Biochemist: The target is a bacterial YbjN domain-containing protein: MKGLSKGSLFFCALLSAAAGPAFADALIDATKPERLYEIARGFGSAELDKDSQGDPRITGRIEGTKYGIYFYGCVKGADCDDIQFSASWSGPKVSLEKINDWNRTKRFGKAYLDKDGDPNLEMEVNLDYGVSAKNIEDSFNWWTKALKEYKKVVLEE

The starting minibinder is: MTLREVEANPLYALKYEQILEVAAELMEKYADSGLSPNDLFKKAFRETVEIFPEFYKVVSVAFRMIRAQQ

Folding the sequences together gives this model.
């Protein structure tokens, strides 16, 4: 009898749940970058800035790998329609045959060699009309998986 | 705005075709500029909106289609 029912009074310690979220199903779009920036910080380091055209850009790392999120369809640097996850590497030598094999066999991430011969990986996500937070978080999960597989099979790391 | 909405409205459909032609000309104009493909795309988009400011949503649809075909 001692302490068990009194130990159950630690329900007051469970009041930490009082900070529960009120907006679990709010839609996320590309019109403002801040929600995407906050989500990106959940996957690693991230910084929000502007690209060379004055549009929002997020740069970060996922499991040590550098990547960017570029915003498209923007009017005066805001109210954008969609995003592109992007990563590139300088130094690795990758054949066009290996790039073509990636694109033929993988569903997430478009691969190419840029004009300097450097391998690139990109993934477009339409955000026009908004998506759930869970939907966009899962896009980050698929981007993470694509990055890891690309490094393994294309870059041979 | 969706491509279906563009196609269903005769004015938008006309502007969409005009926009695609202007976009192709701008992308060709900048093909040798040294810009990355993404910077070239964004520059062409910005300049196309400047040409068709009242149809910027139709420009957005057109450029999303161009990206999907690259």
């Amino acid at each position: 009898m001692k302490g068990l029912s009194k130990g159950s009074l630690f329900f007051c310690a469970l009041l930490s749940a009082a900070a529960g979220p009120a907006f679990a199903d709010a839609l996320i779009d590309a019109t403002k970058p801040e929600r995407l920036y906050e989500i990106a910080r959940g996957f690693g380091s991230a910084e929000l800035d502007k690209d060379s055209q004055g549009d929002p850009r997020i740069t970060g790392r996922i499991e040590g790998t550098k990547y960017g999120i570029y915003f498209y369809g923007c009017v005066k640097g805001a109210d954008c329609d969609d995003i592109q996850f992007s990563a590139s590497w300088s130094g690795p030598k990758v054949s066009l045959e290996k790039i073509n094999d990636w694109n033929r066999t993988k569903r997430f991430g478009k691969a190419y060699l840029d004009k300097d011969g450097d391998p690139n990986l990109e993934m477009e996500v339409n955000l026009d009309y908004g998506v759930s937070a869970k939907n966009i978080e899962d896009s980050f999960n698929w981007w993470t998986k694509a990055l890891k597989e690309y490094k393994k099979v294309v870059l041979e790391e | 705005m969706t491509l279906r909405e563009v196609e269903a409205n005769p004015l938008y459909a006309l502007k969409y075709e005009q926009i695609l032609e202007v976009a192709a000309e701008l992308m060709e104009k900048y093909a040798d500029s040294g810009l990355s493909p993404n910077d070239l795309f964004k520059k062409a988009f910005r300049e196309t909106v400047e040409i068709f400011p009242e149809f910027y949503k139709v420009v957005s649809v057109a450029f999303r289609m161009i990206r999907a075909q690259q």

Structural biologist: All structures and binding effects here are computed estimates, untested by experiment.

Biochemist: Can p.Glu5Thr, p.Leu35Phe and p.Lys57Glu together be regarded as beneficial to the binder?

Structural biologist: No, they are predicted to be detrimental. Glu5 and Lys57 only graze target Tyr129 and Asp81, and Leu35 has no stable contact. The variant cannot be placed reliably, so the cause is unclear. The start remains the template, our best design so far.

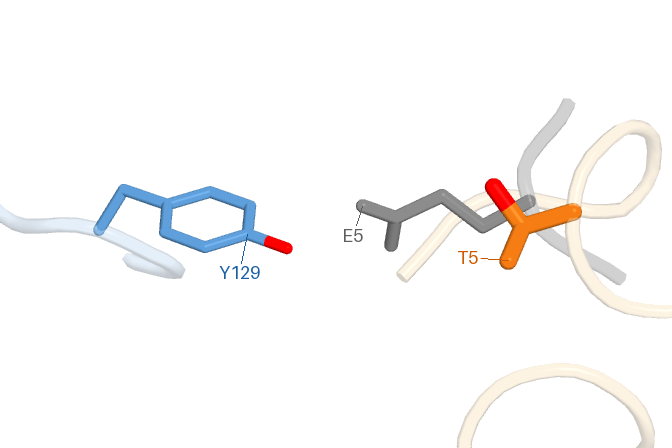
The p.Glu5Thr swap near target Tyr129, with the old side chain gray, the new one orange and the target blue. These views use one predicted model apiece and draw its polar contacts as dashes; the text goes by what most predictions agree on, which may be fewer bonds.

Biochemist: Would a p.Asn38Arg variant lose its grip?

Structural biologist: No, its modelled grip tightens greatly. In helix 3, Asn38 hydrogen-bonds to target Tyr72. Arginine keeps that bond, adds others to Gln84 and Ser86, and rests against Tyr70. Its length and multiple hydrogen-bond donors probably let it span these target strands. This becomes the template.

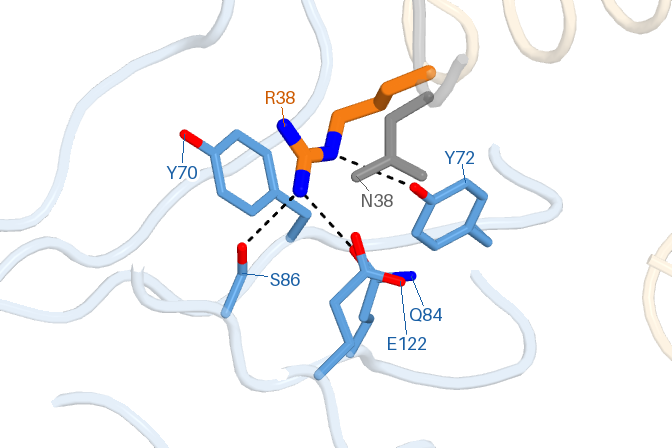
The p.Asn38Arg swap among target Tyr70, Tyr72, Gln84 and Ser86.

Biochemist: What's the likely effect of p.Arg64Leu?

Structural biologist: Likely a loss in binding. From helix 4, Arg64 forms salt bridges with target Asp82 and Asp128 and a hydrogen bond with Asn126. Leucine keeps none of them, and seems ill suited to this acidic patch.

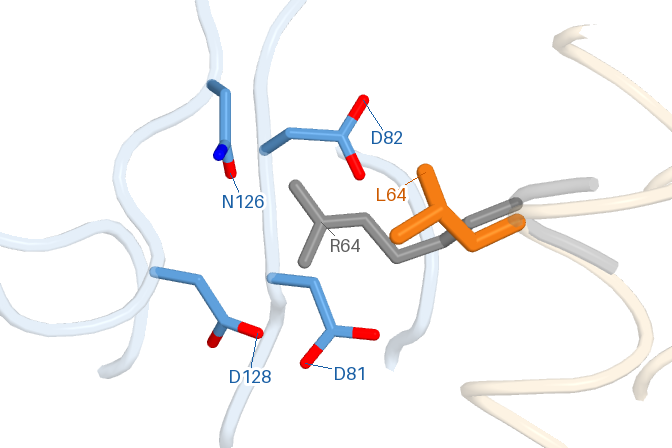
The p.Arg64Leu swap near target Asp82, Asn126 and Asp128.

Biochemist: What is the expected affinity change for p.Thr2Tyr?

Structural biologist: A predicted decrease. Thr2, in the binder's opening loop, lies against target Tyr129 and bonds to it through the backbone. Tyrosine keeps the packing but loses the hydrogen bond, perhaps because its ring shifts the loop.

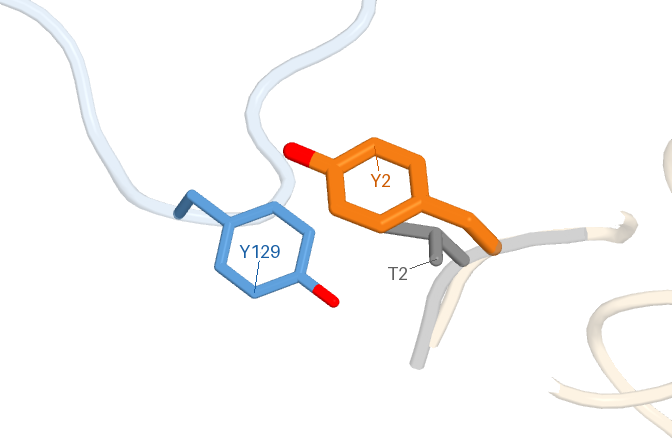
The p.Thr2Tyr swap beside target Tyr129.

Biochemist: Does combining p.Glu5Asp, p.Tyr56Arg and p.Arg67Phe compromise recognition?

Structural biologist: No, predicted recognition is essentially unaffected. In helix 4, Arg56 retains contact with target Val75 and adds a salt bridge to Asp81 and bonds to the Gly73 and Asp79 backbones. Phe67, however, gives up arginine's contacts with target Tyr72 and Glu124, while position 5 stays marginal. Gains and losses may cancel, and the template stands.

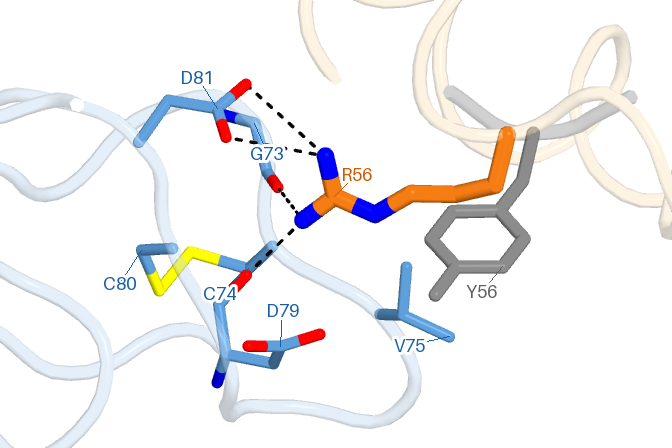
The p.Tyr56Arg swap near target Gly73, Val75, Asp79 and Asp81.

Biochemist: Can p.Glu54Asp, p.Tyr56Lys and p.Ser60Lys be considered beneficial for engagement?

Structural biologist: Yes, the set is predicted to help, and it enters the template. Ser60 hydrogen-bonds to target Asp81, whereas Lys60 forms salt bridges with Asp79 and Asp81 and reaches the Gly73 and Asp79 backbones. Lys56 only brushes target Val75, and loop position 54 has no lasting contact either way. A long, positive side chain at 60 plausibly suits this acidic site, though no swap is isolated.

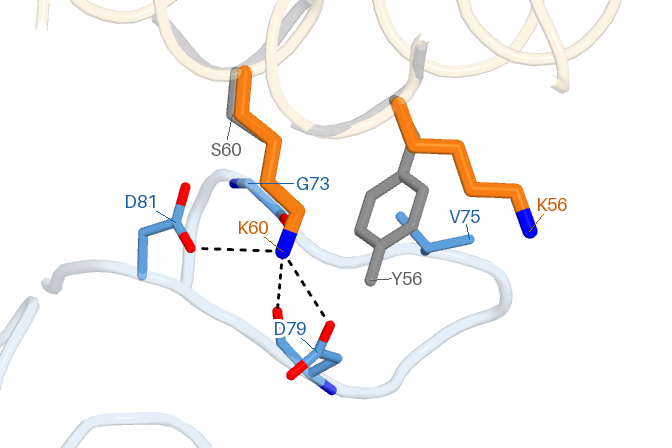
The p.Ser60Lys and p.Tyr56Lys swaps near target Gly73, Val75, Asp79 and Asp81.

Biochemist: If p.Arg38Trp were made, would the binder lose grip?

Structural biologist: Yes, its computed grip loosens sharply. Arg38 engages target Tyr70, Tyr72 and Gln84. A rigid indole may be unable to do the same, but the variant has no dependable placement to confirm that.

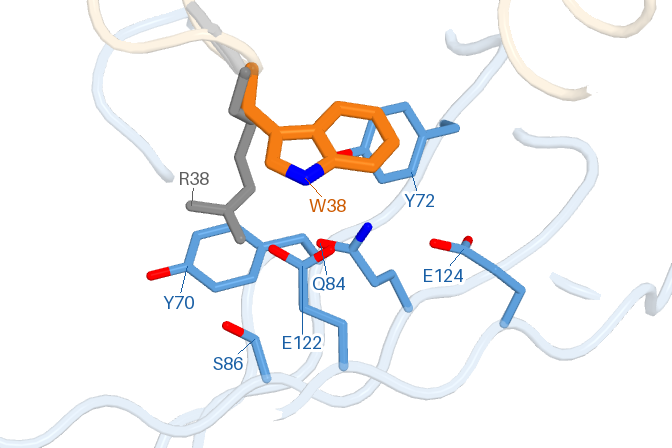
The p.Arg38Trp variant laid onto the template's pose, near target Tyr70, Tyr72 and Gln84.

Biochemist: What's the likely effect of p.Lys42Val with p.Phe45Ser?

Structural biologist: A large predicted loss. In helix 3, Lys42 pairs with target Asp51 and Asp55, bonds to the Phe71 backbone and leans on Gln53 and Tyr72. Valine keeps only Gln53, and Ser45 loses phenylalanine's contact with target Gly73. Binder Arg38 and Arg46 pick up the two aspartates, apparently without making up for the shortened side chains.

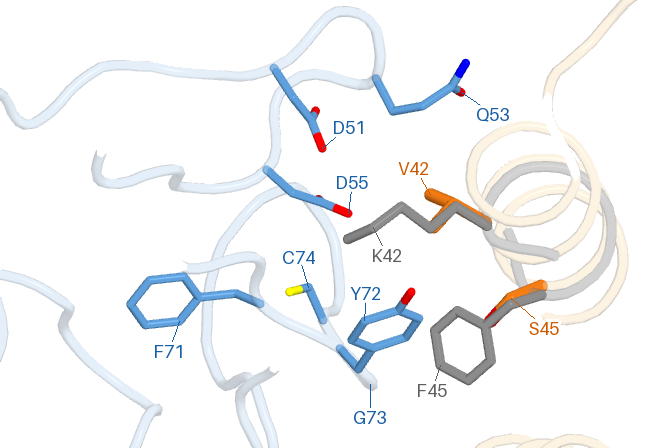
The p.Lys42Val and p.Phe45Ser swaps near target Asp51, Gln53, Asp55 and Gly73.

Biochemist: What affinity change is expected for p.Thr2Met plus p.Lys60Arg?

Structural biologist: None to speak of in the models. Met2 still meets target Tyr129. Arg60 preserves both backbone bonds and the bridge to target Asp79, while target Asp81 passes to binder Arg64. Charge pairing seems largely conserved, and the template is unchanged.

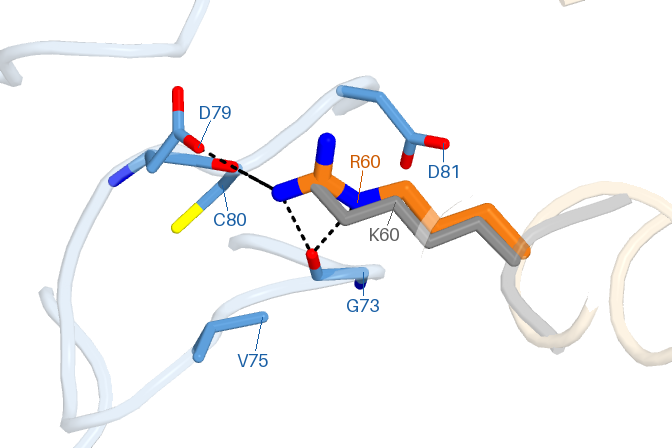
The p.Lys60Arg swap near target Gly73, Asp79 and Asp81.

Biochemist: Do p.Arg38His, p.Phe45Ile and p.Arg67His compromise recognition?

Structural biologist: Yes, predicted recognition suffers badly. The original side chains cover target Tyr70, Tyr72, Gly73 and Gln84, with Arg67 also bridging to Asp82 and Glu124. No trustworthy bound arrangement emerges, so I cannot apportion the loss.

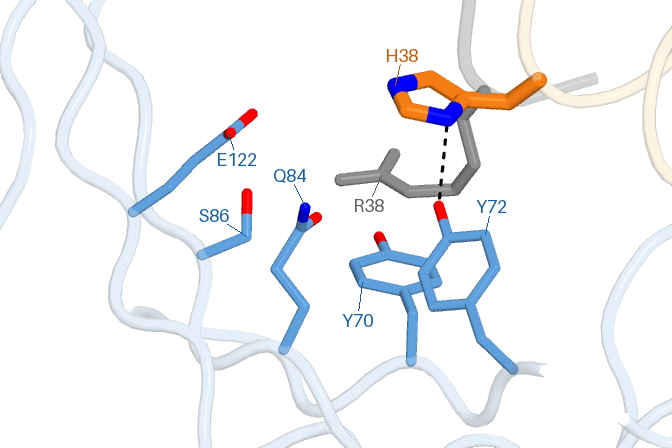
The p.Arg38His swap near target Tyr70, Tyr72 and Gln84.

Biochemist: Can p.Leu14Glu be regarded as beneficial?

Structural biologist: No, it is computed to be inconsequential. Neither residue at this helix 2 position holds on to the target. Binder Thr2 slips off target Tyr129 at no evident cost, and the template keeps leucine.

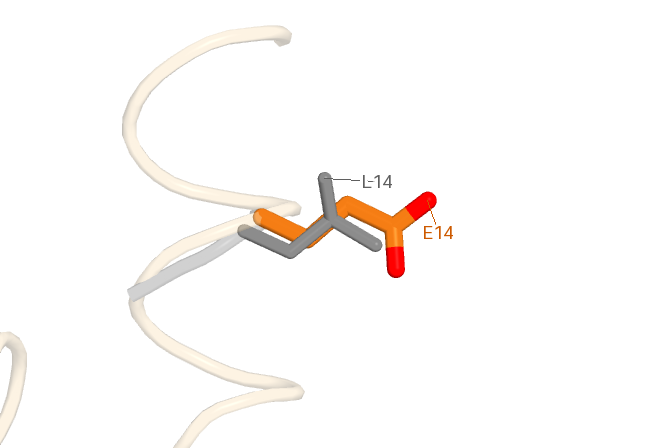
The p.Leu14Glu swap, with no target residue close enough to draw.

Biochemist: Would p.Asp39Ser loosen the grip?

Structural biologist: No, the modelled grip stays about the same. Both residues hydrogen-bond from helix 3 to target Ser52 and touch Gln53, suggesting this loop needs no negative charge opposite it. The template retains Asp39.

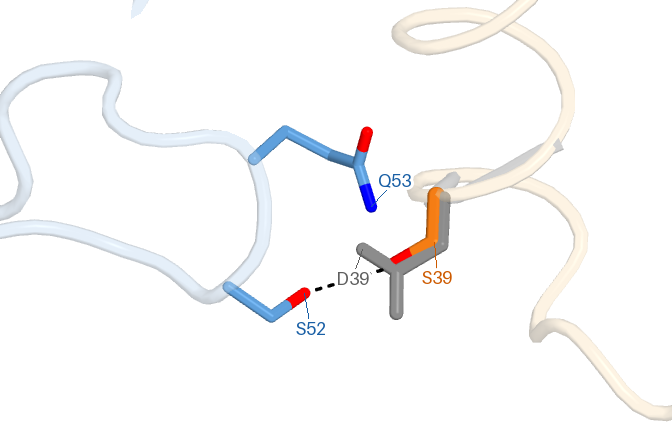
The p.Asp39Ser swap beside target Ser52 and Gln53.

Biochemist: What's the likely effect of p.Thr2Lys, p.Arg64His and p.Arg67Leu?

Structural biologist: Likely a large loss in binding. None of the new residues makes a stable contact. Position 2 releases target Tyr129, and the arginines' links to target Tyr72, Asp82, Glu124, Asn126 and Asp128 vanish. Stripping positive charge from helix 4 is a plausible cause, although the swaps come together.

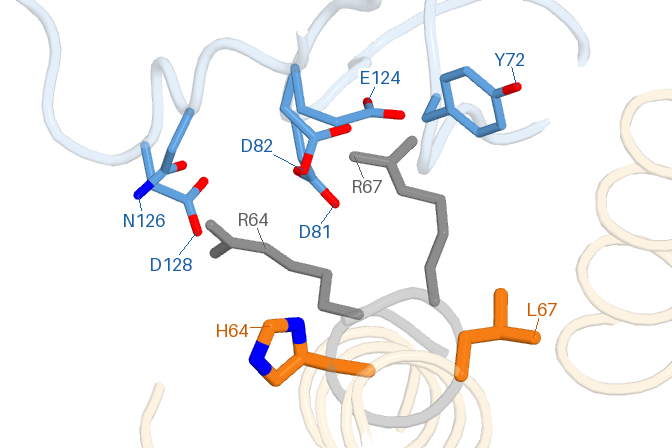
The p.Arg64His and p.Arg67Leu swaps near target Asp82, Glu124 and Asp128.

Biochemist: What is the expected affinity change for p.Lys56His?

Structural biologist: Next to none is predicted. Histidine sits more fully against target Val75, while binder Arg64 loses its bridge to Asp82. Closer packing here seems to buy little, so Lys56 stays.

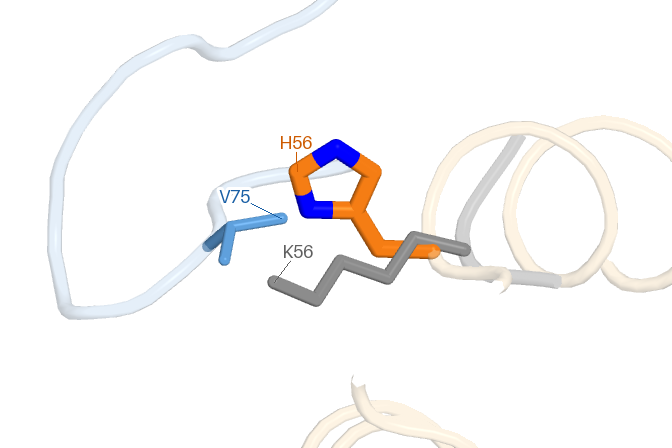
The p.Lys56His swap beside target Val75.

Biochemist: Is recognition compromised by p.Asp39Asn, p.Phe45Met and p.Lys60Tyr?

Structural biologist: Yes, severely, by prediction. In the template, these positions contact target Ser52, Gln53, Gly73, Asp79 and Asp81. Tyrosine cannot supply lysine's salt bridges, which may contribute, but this design's position on the target is too uncertain to read new contacts.

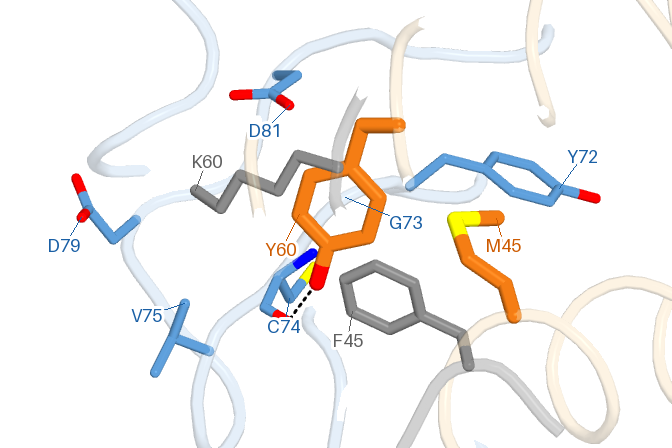
The p.Lys60Tyr and p.Phe45Met swaps near target Gly73, Asp79 and Asp81.

Biochemist: Can p.Arg38Ile be counted as beneficial?

Structural biologist: No, it is predicted to be strongly detrimental. Isoleucine still touches target Tyr70 but cannot hydrogen-bond to Tyr72 or Gln84. Hydrophobic contact alone appears insufficient here.

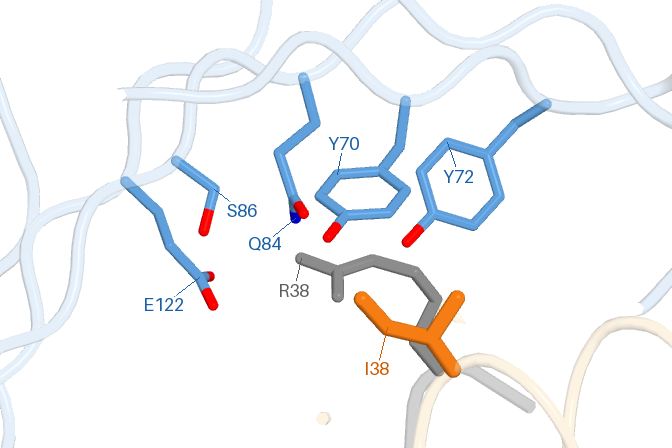
The p.Arg38Ile swap near target Tyr70, Tyr72 and Gln84.

Biochemist: If p.Phe45Arg were made, would the grip weaken?

Structural biologist: Yes, the modelled grip loosens greatly. Arginine keeps the packing against target Gly73 and even adds bonds to the Gly73 and Cys74 backbones. But binder Lys60 loses its bonds to target Gly73 and Asp79, so the two positive side chains may compete for one loop.

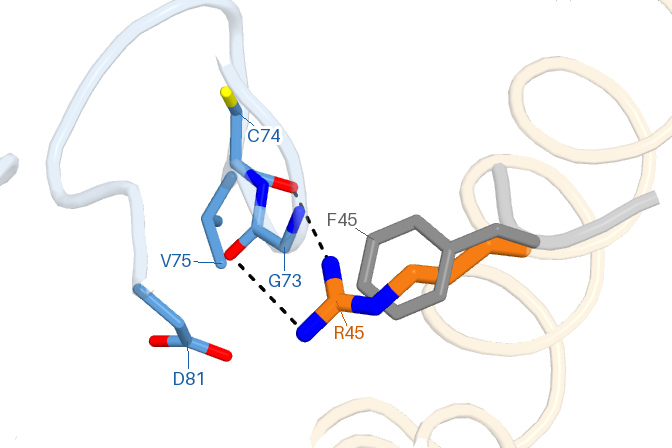
The p.Phe45Arg swap near target Gly73 and Cys74.

Biochemist: What's the likely effect of p.Met1Ile with p.Arg38Trp?

Structural biologist: A steep loss in predicted binding. Ile1 preserves the backbone bond to target Tyr129. Trp38 now settles against target Tyr72 and Gln84 and bonds to Glu122, but lacks arginine's Tyr70 contact and its bonds to Tyr72 and Gln84. Binder Asp39 and Arg67 each lose a polar contact too. Since tryptophan alone also fares badly, it is the probable cause.

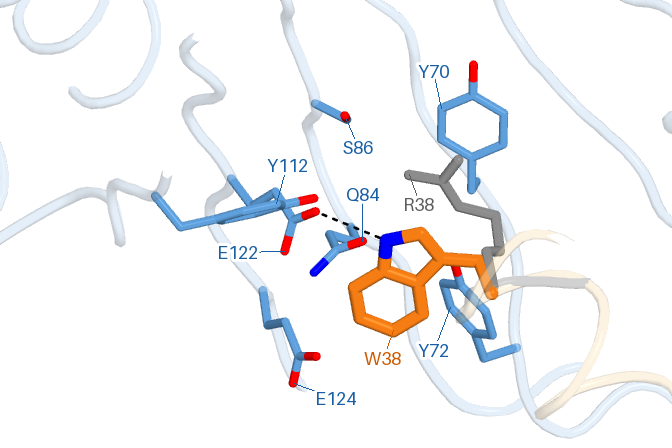
The p.Arg38Trp swap among target Tyr70, Tyr72, Gln84 and Glu122.

Biochemist: What affinity change is expected for p.Arg46His with p.Asp54Glu?

Structural biologist: A computed increase, making this the template. In helix 3, position 46 trades a hydrogen bond to target Gln53 for one to Asp55. Position 54 still has no stable partner, and binder Arg67 loses its bridge to target Asp82. These contacts do not clearly explain the gain, and neither swap can claim it alone.

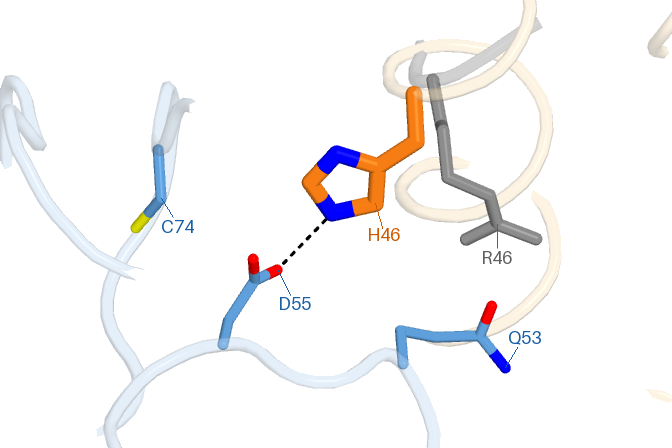
The p.Arg46His swap near target Gln53 and Asp55.

Biochemist: Which design ranks best overall?

Structural biologist: This last one, predicted to bind far better than the start, from which it differs by p.Asn38Arg, p.Arg46His, p.Tyr56Lys and p.Ser60Lys: MTLREVEANPLYALKYEQILEVAAELMEKYADSGLSPRDLFKKAFHETVEIFPEFKKVVKVAFRMIRAQQ

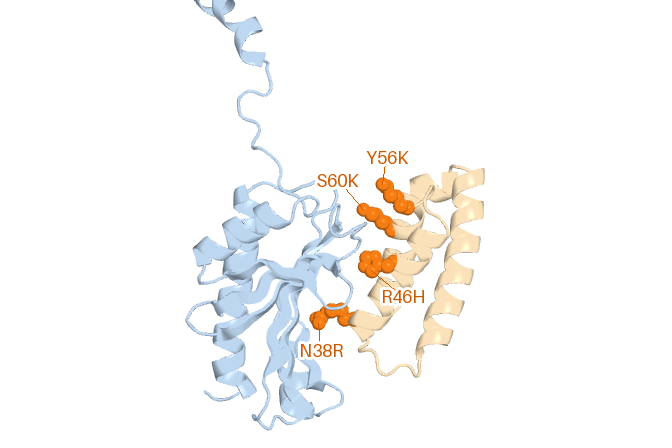
The whole final complex, with the target pale blue, the binder pale orange and side chains that differ from the start as orange spheres.

Biochemist: So what does this target want from a binder?

Structural biologist: The predictions favor long, positive side chains on helices 3 and 4, facing an acidic surface. The clearest case is Arg38, which in the final model spans target Tyr70, Tyr72, Gln84, Ser86 and Glu122. Arg64 pairs with target Asp82 and Asp128. Combined swaps also support Lys42 opposite target Asp51 and Asp55, lysine or arginine at 60 near Asp79, and Arg67 opposite Glu124. Around these, the best design has Phe41 on target Tyr72, Phe45 on Gly73 and His46 bonded to Asp55. Binder positions 14, 39 and 56 look more tolerant.

The models disfavor hydrophobic replacements at binder positions 38 and 64, tyrosine at 2, and shortening 42 and 45 together. They also disfavor arginine at 45, which suggests that added positive charge helps only where it leaves its neighbors' contacts intact.